User: The target is a BTB domain-containing protein from Bdelloidea.

Target sequence: MPRKVGNILLNVEGRYFQVDRHLLASQSIYFRVLFRSKSKRDKHGAILIPGNADRFGLIIDYLTGEYQLTNGQLESIIADGATLYNIPSLVYLSQFKTKYEARDKQRVQEVQRTMQKMDKLNRELTNLEAYIDHIRREQNY

Starting minibinder: MKIGGIELTGKNAKEIEKILEAFRKGKTTPNETLEAIFDIVLKKGDSKEELQALMAYAILMEQKIEELKEKIKELK

Folding the sequences together gives this model.
Amino acid sequence: MPRKVGNILLNVEGRYFQVDRHLLASQSIYFRVLFRSKSKRDKHGAILIPGNADRFGLIIDYLTGEYQLTNGQLESIIADGATLYNIPSLVYLSQFKTKYEARDKQRVQEVQRTMQKMDKLNRELTNLEAYIDHIRREQNY
Amino acid sequence: MKIGGIELTGKNAKEIEKILEAFRKGKTTPNETLEAIFDIVLKKGDSKEELQALMAYAILMEQKIEELKEKIKELK
């Protein structure tokens, strides 16, 4: 069976995730470095990834933007996103939370929700710009 | 001043406005813009300035998305 471009199989704690390789590399410095290296794959073609399977599923939901995480869900992934997967928006939220949580927890939650919205908008903008470039290349060669 | 109905207040408002205007004019990418906002607010701002800046930036991004959608209609 031919391998699909942009799809990759990951194994986190024995759970399998089929995810968009380009989504991960664009949003995670850990995955960008990982995918530039030769990685061992198990017999199912999956790359072993450190972390917790439930939280990784939420990280994928966060990155795709298909599901808006609750405040509790978002808080549950900030540490992994910042320290394991080096996702810049989650690194920022980790630093912001550390600085302000004791003084203004409600404001921290509002910033967290706004950042999730910002990442979704950034992906939509990037996709639209790519689509316009595709159209122009077909017209102007 | 105001961006998208969001009044930027606080001691770093002018610097944040310059960052957001650079994005509006297409001089910076979304990631560059967000990083510049983070640097100011984490180092010398407060949580109110951060929320204001992020809300204003979200509005600018929504406006840019609408502009691109209209451009696609014209190209088709």

Every effect described rests on a structure prediction model's interface score, so structures and outcomes alike are computed, not measured.

How does a candidate with binder substitutions K43E and M61Q fare?

Advisor: It comes out ahead in the prediction and becomes the working design. On binder helix 3, Met61 rests against the target's Met118, Leu121 and Asn122. Gln61 trades Met118 for Leu125 and adds a hydrogen bond to Asn122. Position 43, on helix 2, only grazes target Lys99 either way, so the new amide is the likelier cause, though neither substitution is isolated.

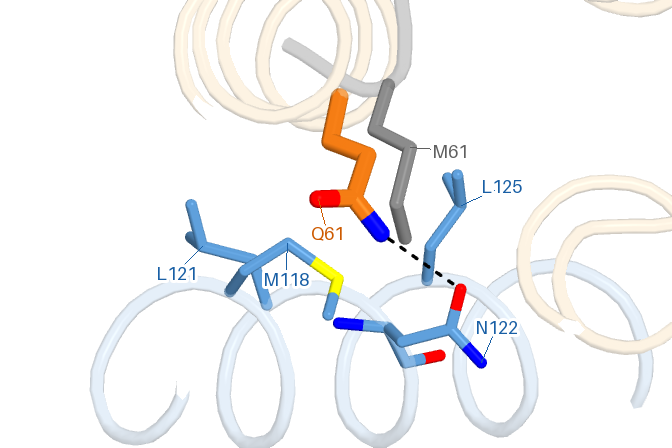
M61Q, with the old side chain gray, the new one orange, and target Met118, Leu121, Asn122 and Leu125 blue. Each close-up shows one of several predicted models, with close polar atoms joined by dashes; a bond that most other predictions lack is treated as absent in the text.

User: What about I65V with I72V, both on helix 3?

Advisor: That candidate is inferior by the score. Ile65 reaches target Glu124, Leu125 and Leu128, while the shorter valine reaches only Leu125. Val72 keeps the contacts with target Tyr131 and Ile132. Binder Tyr57 and Gln61 also lose their hydrogen bonds to target Asn122, suggesting that thinner packing shifts the helix.

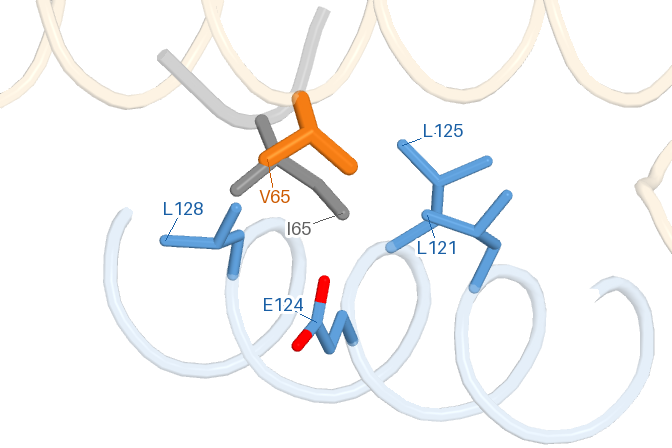
I65V beside target Leu121, Glu124, Leu125 and Leu128.

User: And F38V with I65E?

Advisor: It comes out far behind, with no reliable placement of the binder. Phe38, on helix 2, had touched target Tyr92, Met115 and Met118. Valine could leave a gap there, while Glu65 would put a negative charge near the target's leucines and Glu124. Either could be responsible.

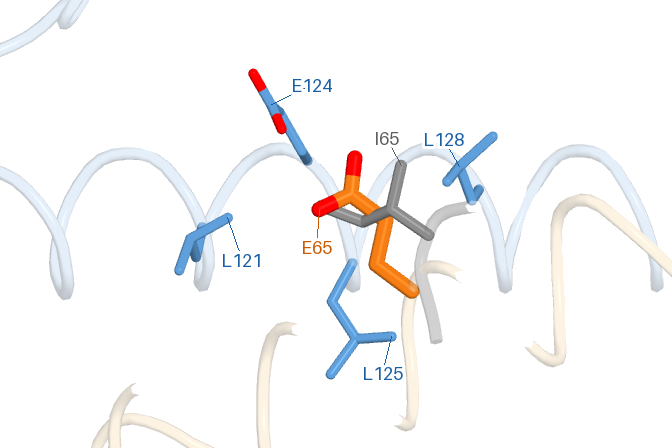
I65E with target Leu121, Glu124, Leu125 and Leu128.

User: What does F38Y do alone?

Advisor: It is far inferior by the score. Tyr38 keeps target Tyr92 but loses both methionines, and binder Pro30, Leu42 and Glu50 each lose a contact. The only addition is a hydroxyl, so this greasy patch probably accommodates a polar group poorly.

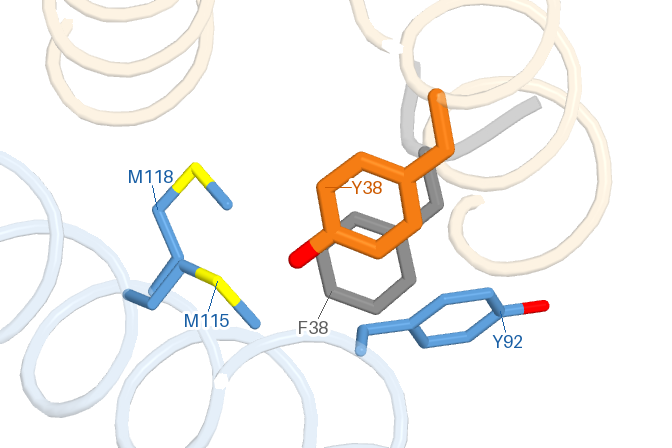
F38Y near target Tyr92, Met115 and Met118.

User: How about L54V on helix 3?

Advisor: The candidate falls far behind in the prediction. Leu54 lies against target Thr114, Met115 and Met118. Valine is shorter and less suited to a helix, which may matter, but the new complex is too uncertain to interpret.

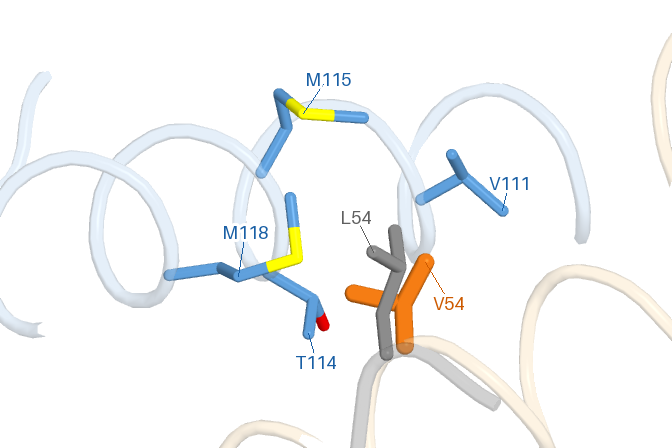
L54V among target Val111, Thr114, Met115 and Met118.

User: And L54V together with E43I?

Advisor: This is also far inferior to the working design, again without a dependable pose. Binder Glu43 only brushes target Lys99, and a hydrophobic residue at that edge evidently cannot make up for Val54.

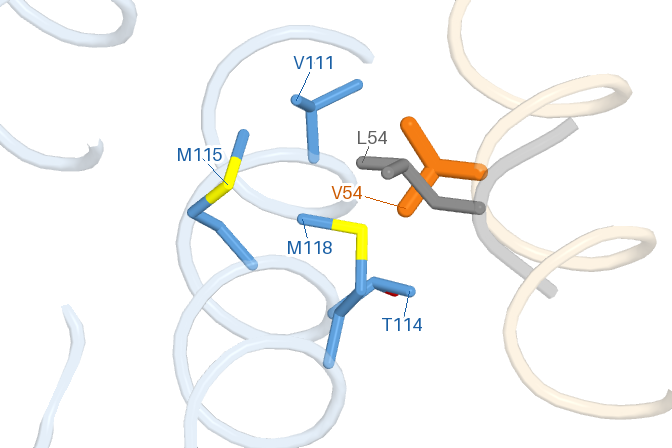
L54V, from the candidate with E43I, beside target Thr114, Met115 and Met118.

User: What happens with N31Q and E62W?

Advisor: The pair comes out far behind, and the model cannot settle on an arrangement. Asn31, on helix 2, had hydrogen-bonded to target Asn122, and Glu62, on helix 3, had touched target Leu121. A longer amide might misplace that bond, or tryptophan might crowd the interface.

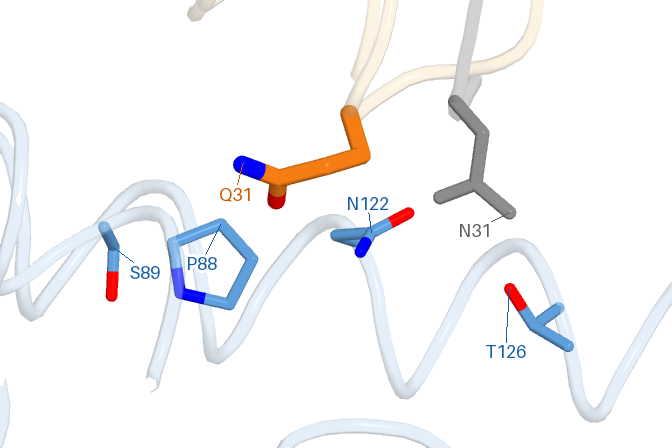
N31Q with target Pro88, Ser89, Asn122 and Thr126.

User: What about S47P?

Advisor: It is superior by the score and joins the working design. Ser47, near the start of helix 3, touches target Phe96, Tyr100 and Arg107 and hydrogen-bonds to Asp104. Proline gives up that bond but nestles against all four. New backbone hydrogen bonds link binder Val41 to target Tyr100 and binder Glu43 to target Lys99. Proline often suits a helix's first turn, and its rigidity may steady the neighbouring loop.

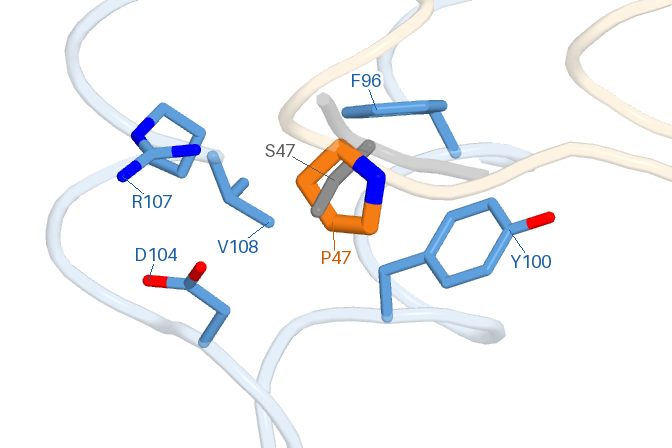
S47P beside target Phe96, Tyr100, Asp104 and Arg107.

User: How do P30S and E35K on helix 2 fare?

Advisor: They land far behind in the prediction. Pro30 touches target Leu125 and Glu129, whereas serine keeps Leu125, loses Glu129 and hydrogen-bonds to Asn122. Binder Leu54 also loses target Thr114. Position 35 makes no lasting contact in either form, so the contacts do not readily explain so large a drop.

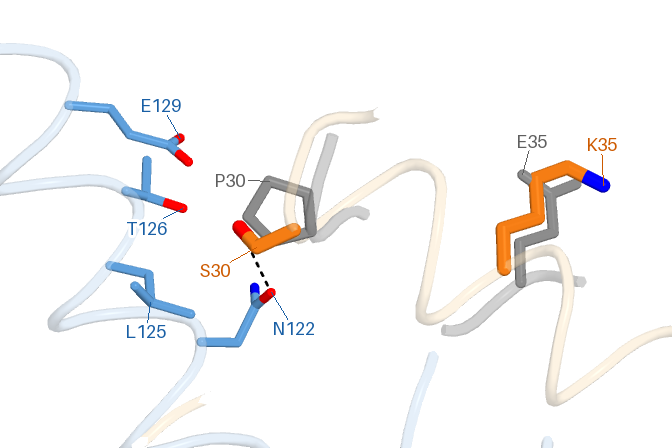
P30S and E35K with target Asn122, Leu125, Thr126 and Glu129.

User: And L34I with K76R?

Advisor: The result is about level, so the working design stays. Either side chain at 34, on helix 2, meets target Met118, and either basic residue at the binder's tail hydrogen-bonds to target Tyr131. Binder Val41 gains a contact with target Phe96, without evident benefit.

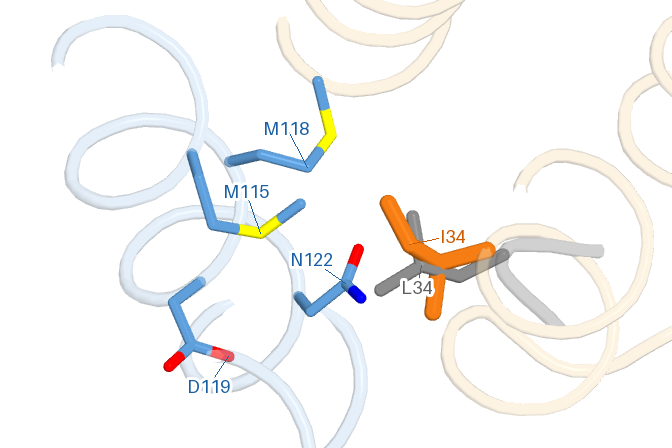
L34I near target Met115, Met118, Asp119 and Asn122.

User: What about I65Y and I72F?

Advisor: By the score this candidate is far inferior, and its placement is unreliable. The two isoleucines had fitted along the target helix between Glu124 and Ile132. Aromatic rings may be too bulky at one or both sites.

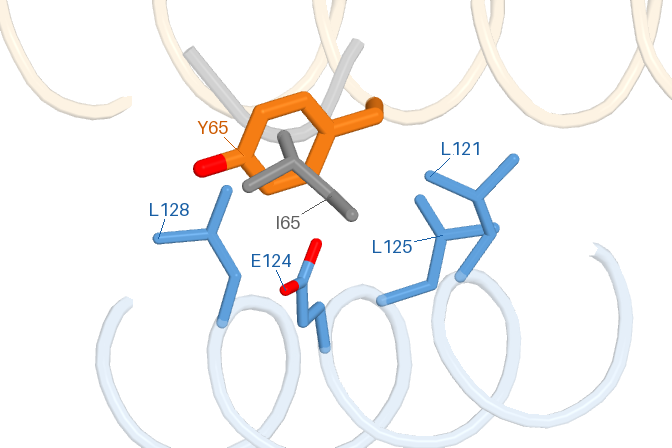
I65Y beside target Leu121, Glu124, Leu125 and Leu128.

User: What do A58V and K71Q on helix 3 do?

Advisor: They come out ahead, and both enter the working design. Ala58 scarcely reaches target Met118 and Leu121, while valine sits against Lys117 and Met118. Lys71 holds a positive charge near target Arg136, and glutamine replaces that likely repulsion with a hydrogen bond. Binder Gln61 gains a bond to the backbone of target Met118, although binder Val41 loses its bond and Leu54 loses target Thr114 and Met118. Either substitution could account for the gain.

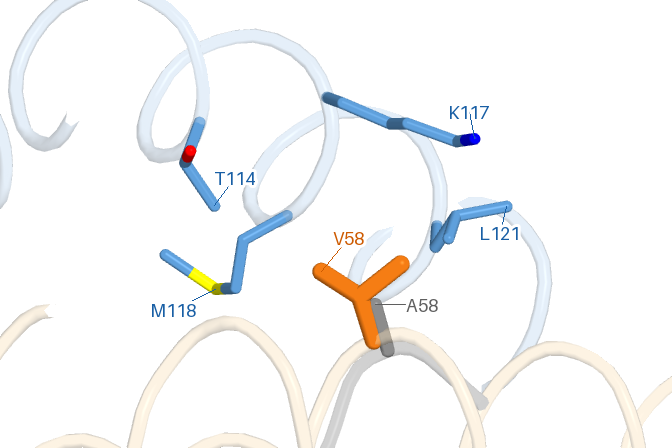
A58V among target Thr114, Lys117, Met118 and Leu121.

User: How about N31A with L68H?

Advisor: The prediction puts it far behind. Ala31 cannot keep the hydrogen bond to target Asn122. His68, on helix 3, retains leucine's contacts with target Leu128 and Ile132 and adds a bond to Glu129. Among other shifts, binder Phe23 and Pro30 lose target Leu125. Losing Asn31 is a plausible cause, consistent with the N31Q candidate, but both include a second substitution.

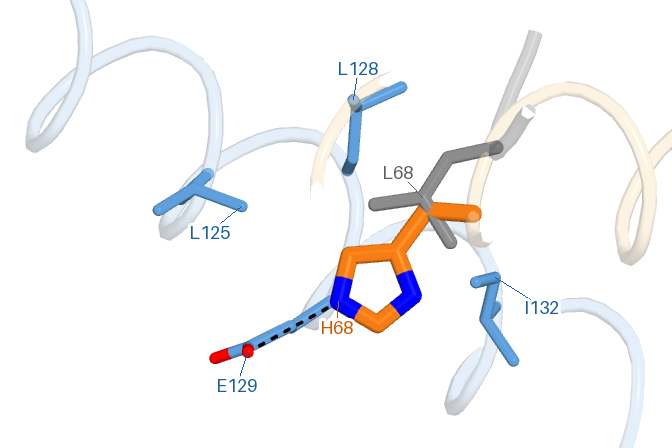
L68H with target Leu125, Leu128, Glu129 and Ile132.

User: And K64R?

Advisor: It is about even by the score and is not kept. At this helix 3 position, lysine and arginine both lean on target Leu125, probably through their similar hydrocarbon stems.

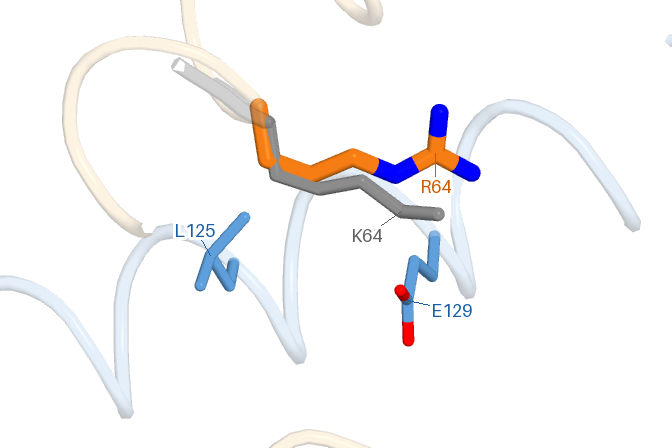
K64R near target Leu125 and Glu129.

User: What about K73E with K76Q?

Advisor: The prediction is essentially unchanged, and neither is carried forward. Position 73, late in helix 3, has no stable target contact either way. Lys76 now only skims target Tyr131, whereas glutamine hydrogen-bonds to it and touches Ile135. Binder Gln71 loses its bond to target Arg136, perhaps cancelling that gain.

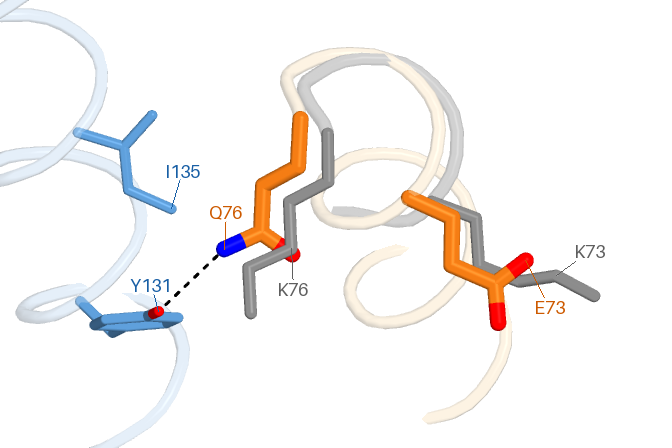
K76Q and K73E with target Tyr131 and Ile135.

User: And P47S with Q61M, restoring two starting residues?

Advisor: That candidate is far inferior by the score. Ser47 regains its bond to target Asp104 but lacks proline's rigidity. Met61 loses the hydrogen bonds to target Asn122 and the Met118 backbone, and binder Tyr57 loses its bond to Asn122 too. Proline's advantage was seen alone earlier, while the share due to Gln61 remains an inference.

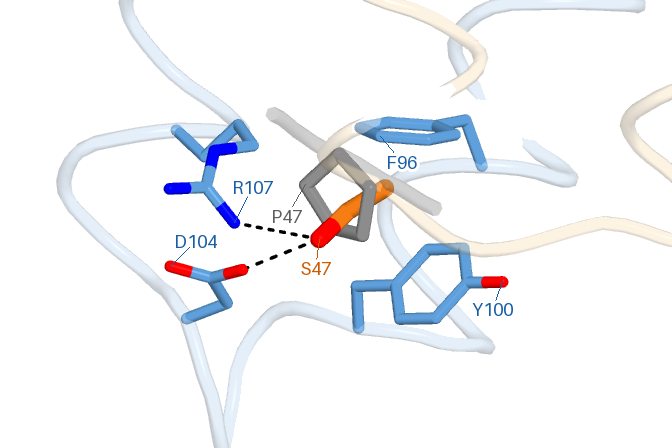
P47S beside target Phe96, Tyr100, Asp104 and Arg107.

User: Which design is best overall?

Advisor: The working design with K43E, S47P, A58V, M61Q and K71Q. It comes out far ahead of the start, with a confidently predicted interface.

Final sequence: MKIGGIELTGKNAKEIEKILEAFRKGKTTPNETLEAIFDIVLEKGDPKEELQALMAYVILQEQKIEELKEQIKELK

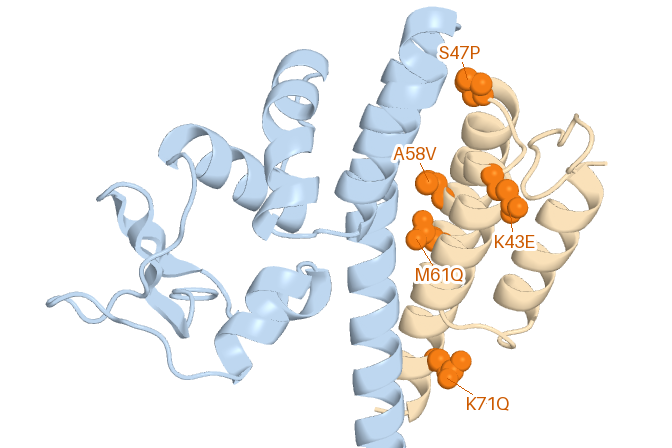
The final complex, with the target pale blue, the binder pale orange and side chains that differ from the start as orange spheres.

User: What does this target want from a binder?

Advisor: The predictions favor closely fitted hydrophobic side chains with a few well-placed amides. Single substitutions give the clearest evidence: phenylalanine over tyrosine at binder position 38, against target Tyr92 and Met115; proline over serine at 47, against target Phe96 and Tyr100; and leucine over valine at 54, although its contacts fade in the final model.

Paired substitutions suggest keeping binder Asn31 and Gln61, which join Tyr57 in bonding to target Asn122. They also point to valine at 58 against target Lys117 and Met118, isoleucine at 65 along the target's leucines, and neutral glutamine at 71 beside target Arg136. Binder positions 34, 64 and 76 appear to tolerate conservative changes.

The predictions disfavor shrinking the central hydrophobic residues or making them polar, and probably also aromatic bulk at 65 or 72 and positive charge near target Arg136. They do not reward every added hydrogen bond, since several candidates gain one, lose other contacts and come out level or behind.